# Reading a nanobody interface on a MobA-like protein

The surface this nanobody covers is built mainly from helices, bordered by strand and loop residues, and it mixes aromatic side chains with polar and charged ones. It belongs to a MobA-like NTP transferase domain-containing protein from Bacillota.

Target sequence: MDIALIYMASGRGRRFGSNKLLYALNGRPLYQYGFIQLQEAARLLHRQEDMCCRLWVVSPYEEILDWCRKQGACVQKNSQAAEGMAASVRLGTACAGTAGAYAFFAADQPFIQGQTIVFFLRGFIRSGRSLGCMACGPRKGNPAIFLARYRPKLLALQGDTGGRQILRDHSEEVWYFSAAAEELQDIDTREDLKQALKML

Starting nanobody: EVQLVESGGGLVQPGGSLRLSCTTSTSLESFSYMGWYRQAPGKQRELVASINPNDYTLYADSMKGRFTISRDNARNTVFLEMNNLTTEDTAVYYCNAFRFARRRRFGKYWGQGTQVTVSS

Backbone model:
């Protein structure tokens, strides 16, 4: 099965006062933490015969696109990032083209681990389910994965909920992967950054 | 303080088998994942196998079908069963575990390593 890995690096962080994805966390821009782990996961999965993974990065920010392109990722500029998360999902789905599944990753989750991503993706394929997401107790979040039959719904998304809407609408089809709370933790504020530094 | 202690290495003939053990000072379920890496002379350290608390496993392609990782939560021990060994498997094998460490630079823990030598 081929899987489109879509790294959504379009968040603004309005309460952040600047572009949060470019803000350094322990000397490294926030967006790079998850990217490096996702790229490692793709490398590990490529050596597994039954999976082929392709990595796309969606962002309105040329700096992010340029850096990720130099790392070997396919990149797509998101001119509609201000419209919300759905625009990023639609664009990532469209630019990835036809795939067996679409997996979405948030660029503001600096603690997600490449090995956990591998376990998530392989566990999903083994589950026989059509949808999946990472969870910790009642908290559900990214990454999330959608079989190809959901491509029309991904392309039709509107507003700020992104793929979460599809997961809620089809909850009986969702496979949940339990991970450490830190791996789901996102960064929205400067206080979140300060707390994240203490974890490093 | 997390401590990882490897055992089970040694000298073995080609085609032989070994079982490596890694005992931790804390519950295995406190880690996001655990596994084995190896480093042959002059080479970079490479992943051999990994396992998480839900028993999902990952193997490097070259170990497919020959190596099995498993765990025993009651004894805080992770195992690597190595079968049909060849001289290319000669390396120092390191136990590895990962969890987030508050106010620490690294959440990765390493054992001191155990030597595996495959030769006639």

All structures and outcomes here come from computation, and none has been measured. Numbering runs sequentially along each chain, without an antibody numbering scheme. Every replacement is in the binder, and each variant is compared with the baseline, the best design so far.

## Variant 1

Q: Do Tyr56→Gln and Phe100→Gln together weaken or strengthen predicted binding?

A: They weaken it greatly. In CDR2, Tyr56 lies against the target's Phe119, Gly123, Trp175 and Phe177; glutamine keeps only Phe119, hydrogen bonding to its backbone. In CDR3, position 100 trades the target's Phe111, Glu182 and Glu183 for Ala180. Lost aromatic packing probably hurts, though the two effects cannot be separated here.

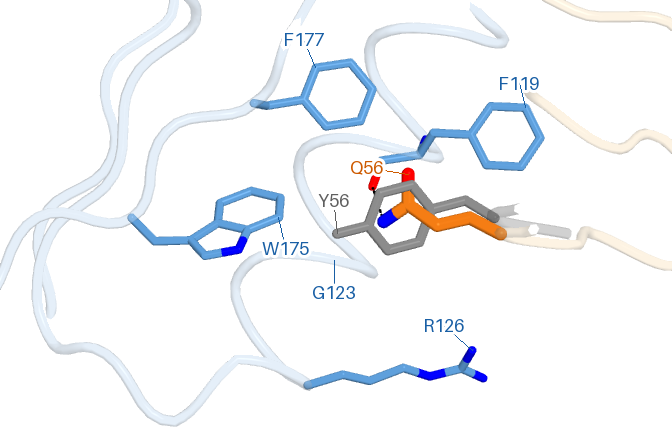
Tyr56→Gln near Phe119, Trp175 and Phe177, with the old side chain gray, the new one orange and target residues blue. The close-ups each come from a single predicted structure, whose polar contacts are dashed; the discussion ignores those that don't recur across predictions.

## Variant 2

Q: In the model, do Leu58→Ile and Arg104→Gly tighten or loosen the complex?

A: They tighten it, and both enter the baseline. In CDR2, Ile58 keeps leucine's contacts with the target's Val118 and Phe119 and adds Gln115, so its branched shape may fit better. CDR3 position 104 only grazes the target before and after, while the binder's Phe100 gains target Met199. Either replacement could be responsible.

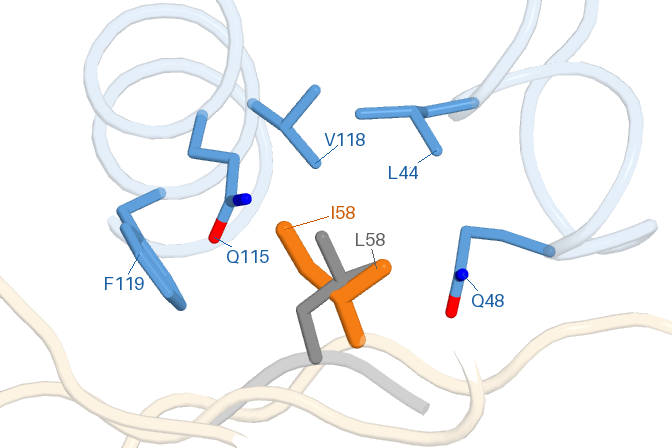
Leu58→Ile beside the target's Gln115, Val118 and Phe119.

## Variant 3

Q: True or false: Ser50→Ile with Arg105→Leu strengthens predicted binding.

A: False; it gets far weaker, and the model finds no reliable placement for the binder. Ser50 in CDR2 normally hydrogen bonds to the target's Gln115, which isoleucine's side chain cannot do. Arg105 in CDR3 only brushes target Lys198 and Met199, making position 50 the likelier, though unproven, cause.

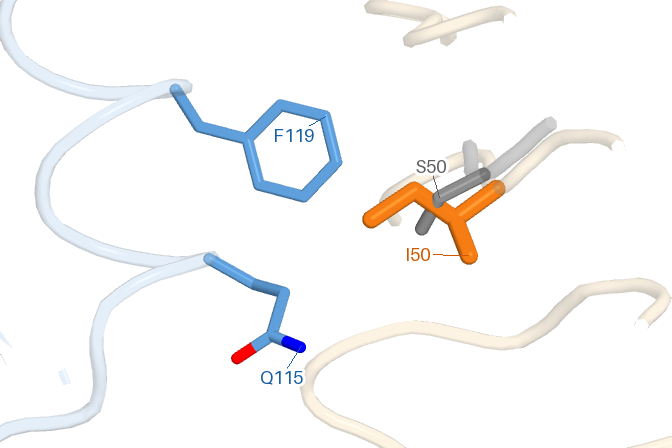
Ser50→Ile near the target's Gln115 and Phe119.

## Variant 4

Q: What is the expected outcome of Tyr33→Phe relative to the baseline?

A: Binding is likely comparable, and the baseline stays. This CDR1 ring still rests on the target's Gln115 and Phe119, and now meets Gln113 too. The hydroxyl appears dispensable.

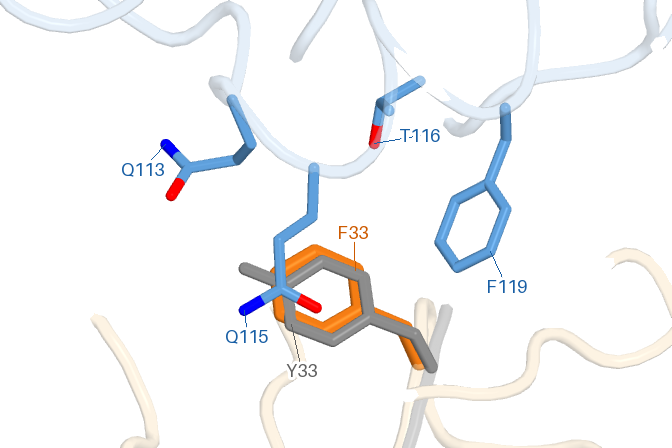
Tyr33→Phe among the target's Gln113, Gln115, Thr116 and Phe119.

## Variant 5

Q: Does predicted binding get worse or better with Ser32→Ile and Tyr33→Phe?

A: Far worse, most likely, with no dependable bound arrangement. Phe33 alone is tolerated, which points to Ile32 or the combination. Ser32 only skims the target's Glu183, so the contacts explain little; a bulkier, greasy side chain might disturb CDR1.

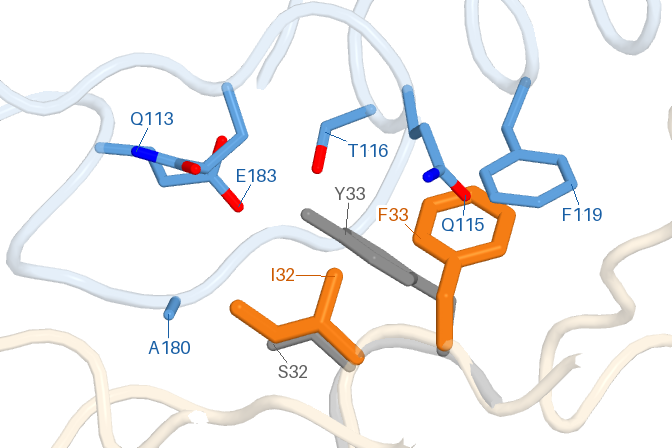
Ser32→Ile and Tyr33→Phe, laid onto the earlier design's pose near the target's Gln115, Phe119 and Glu183.

## Variant 6

Q: How does Asn54→Gln affect the computed favourability of binding?

A: It goes up, and Gln54 joins the baseline. Asparagine at this CDR2 position has no lasting target contact, whereas the longer glutamine just reaches the target's Phe177 and Ser178. Meanwhile, binder Lys64 loses its salt bridge to target Glu49. These contacts do not readily explain the gain.

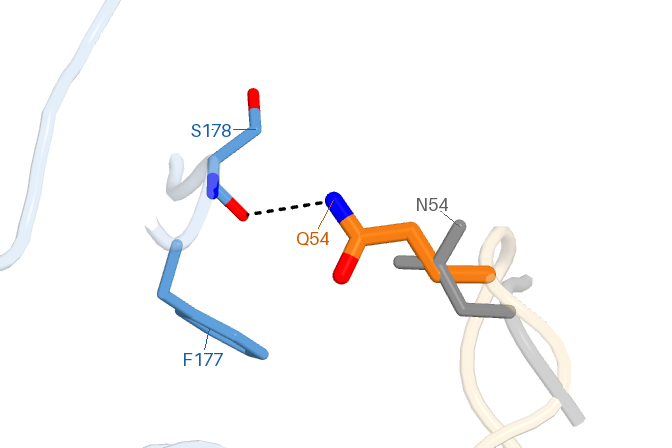
Asn54→Gln near the target's Phe177 and Ser178.

## Variant 7

Q: Does Ile58→Ala weaken or strengthen predicted binding?

A: It weakens it. Alanine still touches the target's Val118 and Phe119 but loses Gln115. Although the binder's Ser50 now meets Phe119, a methyl group probably fills this hydrophobic space less well than isoleucine does.

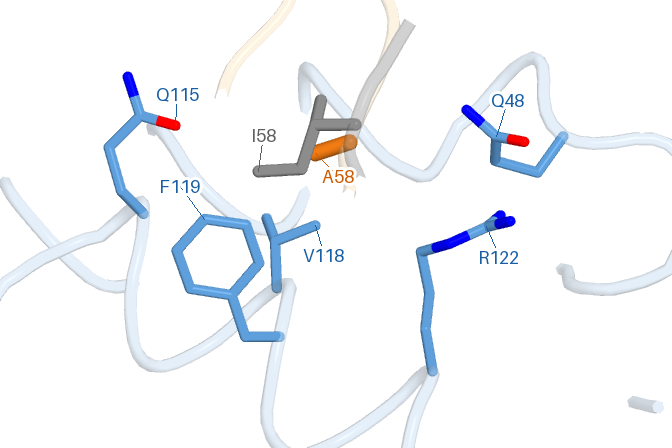
Ile58→Ala beside the target's Gln115, Val118 and Phe119.

## Variant 8

Q: With Gln54 now in place, does Tyr33→Phe tighten or loosen the modelled complex?

A: Neither; it is about the same, and Tyr33 stays. Phenylalanine again keeps the target's Gln115 and Phe119 and adds Gln113. In both backgrounds, the ring seems to do the work.

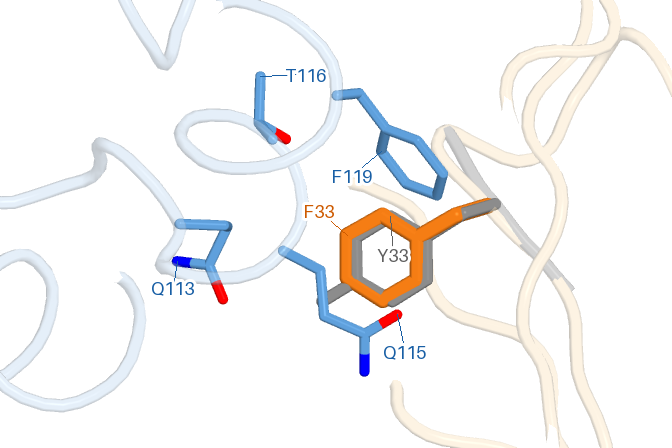
Tyr33→Phe facing the target's Gln113, Gln115 and Phe119.

## Variant 9

Q: True or false: Tyr56→Asp with Arg103→Gly strengthens predicted binding.

A: False; it is essentially unchanged, and neither is kept. Asp56 gives up the target's Gly123, Trp175 and Phe177, retains Phe119 and forms a salt bridge with Arg126. In CDR3, Gly103 grazes target Met199, which arginine does not steadily reach, and binder Phe106 gains a backbone hydrogen bond to that methionine. The charge pair, the CDR3 shift or both may offset the lost ring.

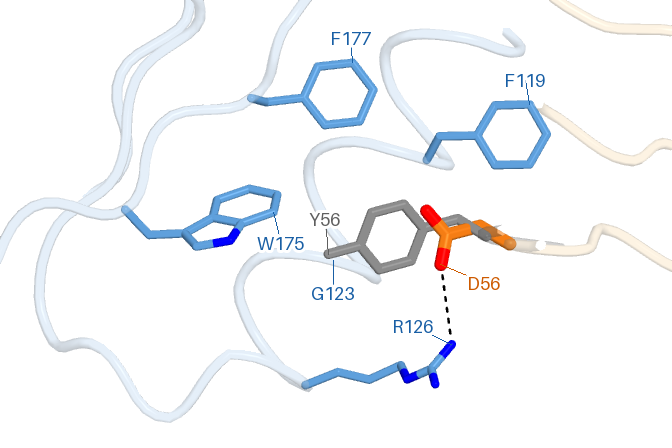
Tyr56→Asp near the target's Phe119, Arg126, Trp175 and Phe177.

## Variant 10

Q: What should we expect from Lys108→His relative to the baseline?

A: Likely comparable binding, so Lys108 remains. Neither side chain at this CDR3 position holds a contact with the target, which fits the lack of effect.

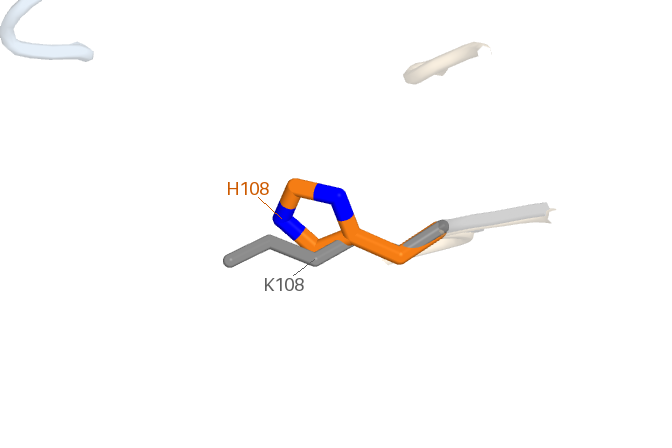
Lys108→His, with no target residue close enough to be drawn.

## Variant 11

Q: Does predicted binding get worse or better with Phe100→Asn?

A: Much worse, most likely. Phe100 spreads across the target's Phe111, Ala180, Glu182, Glu183 and Met199, while asparagine reaches only Ala180. The binder's Phe106 also loses target Leu200. A small amide apparently cannot replace a broad ring lying against both nonpolar residues and the carbon portions of glutamates.

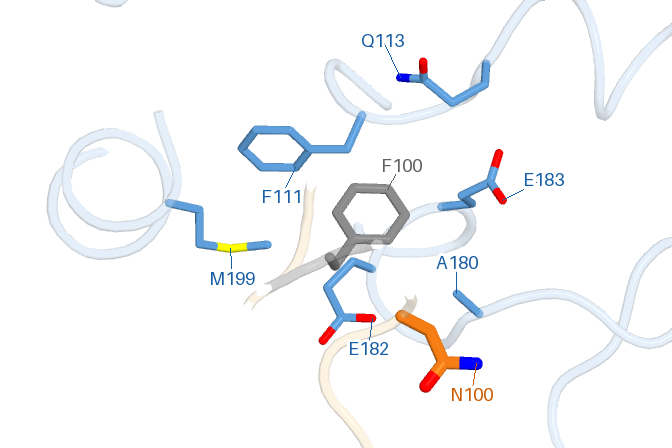
Phe100→Asn among the target's Phe111, Ala180, Glu182, Glu183 and Met199.

## Variant 12

Q: What does Phe100→Pro do to the computed favourability of binding?

A: It goes down. Proline keeps the target's Ala180 and Glu182 but loses Phe111, Glu183 and Met199, and binder Phe98 picks up Glu183. The penalty is milder than with asparagine, perhaps because proline's nonpolar ring preserves some packing.

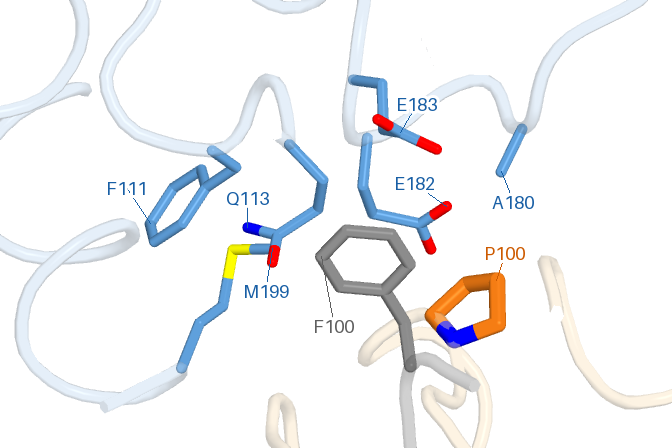
Phe100→Pro near the target's Phe111, Ala180, Glu182 and Glu183.

## Variant 13

Q: Does Tyr33→Ser weaken or strengthen predicted binding?

A: It weakens it sharply. Serine hydrogen bonds to the target's Gln115 but no longer packs against it or Phe119, and binder Tyr56 slips away from target Trp175. Since phenylalanine is tolerated here, we can infer that the ring matters much more than a hydroxyl.

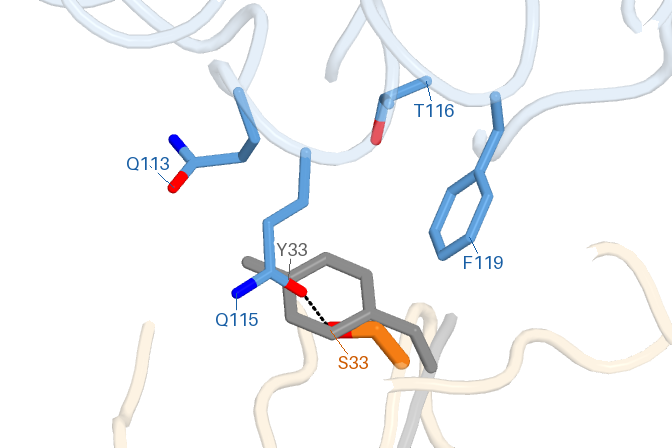
Tyr33→Ser beside the target's Gln115 and Phe119.

## Variant 14

Q: In the model, does Phe98→Gln tighten or loosen the complex?

A: It loosens it greatly. Phe98 in CDR3 presses against the target's Gln113, which glutamine scarcely reaches, and binder Phe100 loses target Met199. So large an effect suggests that the ring may also support the loop's shape.

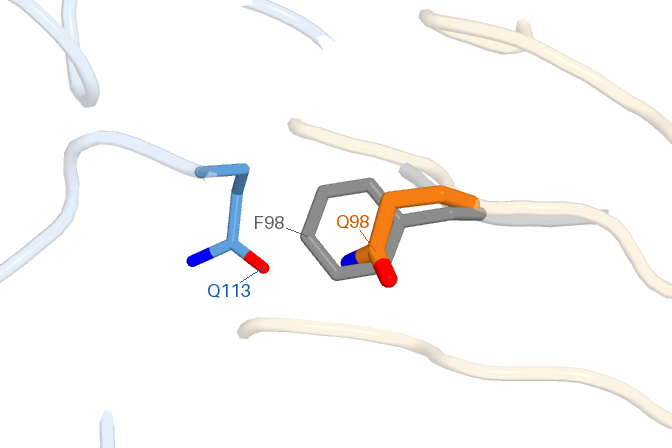
Phe98→Gln next to the target's Gln113.

## Variant 15

Q: True or false: Asn52→Tyr strengthens predicted binding.

A: False; it becomes much weaker, and the model cannot place the binder with confidence. Asn52 in CDR2 already sits against the target's Phe119. Tyrosine might seem a natural partner for that ring, but there is probably too little room.

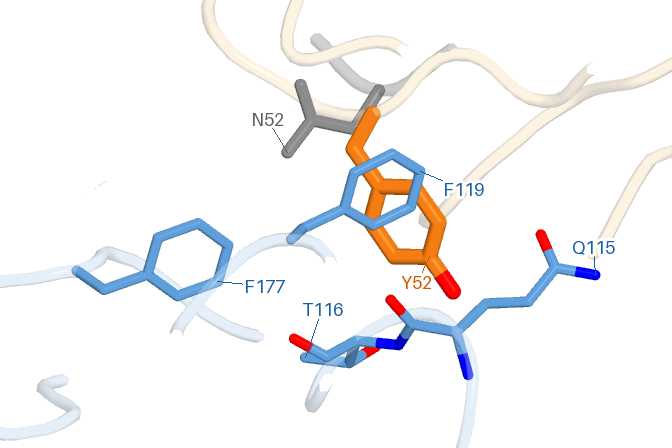
Asn52→Tyr, laid onto the earlier design's pose near the target's Gln115, Phe119 and Phe177.

## Variant 16

Q: What is the expected outcome of Phe106→Gln relative to the baseline?

A: Binding likely improves, and Gln106 is carried forward. This CDR3 position exchanges packing on the target's Phe111 and Leu200 for a backbone-to-backbone hydrogen bond with Met199, while binder Phe100 loses its Met199 contact. Glutamine may let the loop settle better. However, the same bond appears in variants 9 and 13 without improvement, so it is an incomplete explanation.

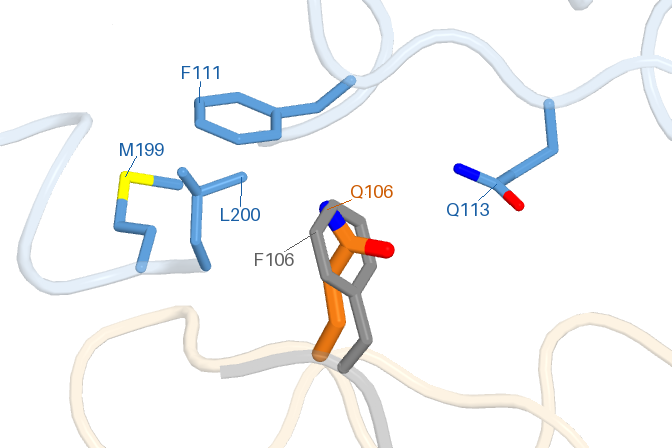
Phe106→Gln near the target's Phe111, Met199 and Leu200.

## Variant 17

Q: Does predicted binding get worse or better with Ser50→His?

A: Far worse, most likely. Histidine leans on the target's Gln115 in place of serine's hydrogen bond. The binder's framework Tyr37 loses its own bond to Gln115, and binder Tyr33 switches its hydrogen bond from Gln113 to Gln115. Extra bulk seems to disrupt this polar network, as it may with isoleucine.

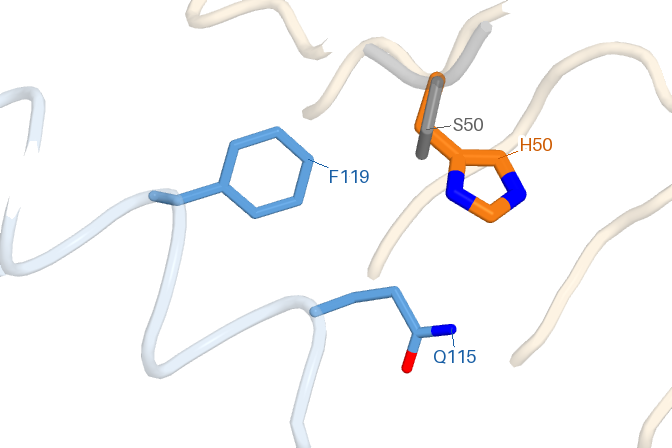
Ser50→His beside the target's Gln115 and Phe119.

## The resulting design

The best design is variant 16, carrying Asn54→Gln, Leu58→Ile, Arg104→Gly and Phe106→Gln. It is predicted to bind far better than the starting nanobody, with a confidently modelled interface.

Final sequence: EVQLVESGGGLVQPGGSLRLSCTTSTSLESFSYMGWYRQAPGKQRELVASINPQDYTIYADSMKGRFTISRDNARNTVFLEMNNLTTEDTAVYYCNAFRFARRGRQGKYWGQGTQVTVSS

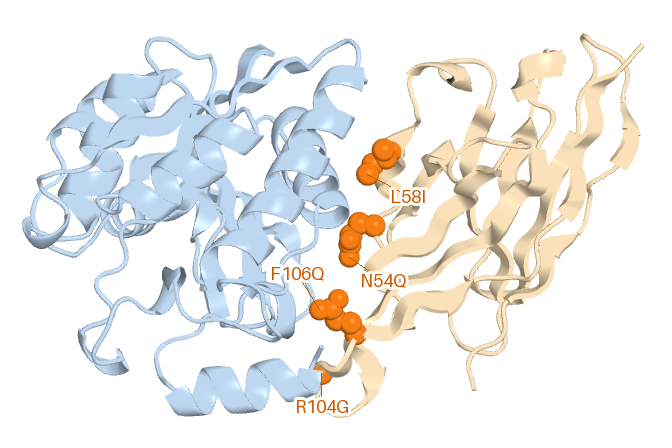
The whole final complex, with the target pale blue, the binder pale orange and side chains that differ from the start as orange spheres.

## What this target wants

The predictions favor a close fit around the target's Gln115 and Phe119. On the binder, that means an aromatic ring at 33, either tyrosine or phenylalanine, a small polar serine at 50, a compact asparagine at 52 and a substantial hydrophobic side chain such as isoleucine at 58. Tyr37, never varied, shares the hydrogen bonding to Gln115. Tyr56 covers the target's Phe119, Trp175 and Phe177, although aspartate paired with target Arg126 holds level when accompanied by Gly103.

In CDR3, the predictions favor phenylalanine at 98, against target Gln113, and at 100, against target Phe111, Ala180, Glu182 and Glu183. Glutamine is preferred at binder positions 54 and 106, for less certain reasons, and Gly104 is supported only alongside Ile58.

The changes to avoid, in these models, are removing the rings at 33, 98 or 100, shrinking 58, and adding bulk at 50, 52 or probably 32.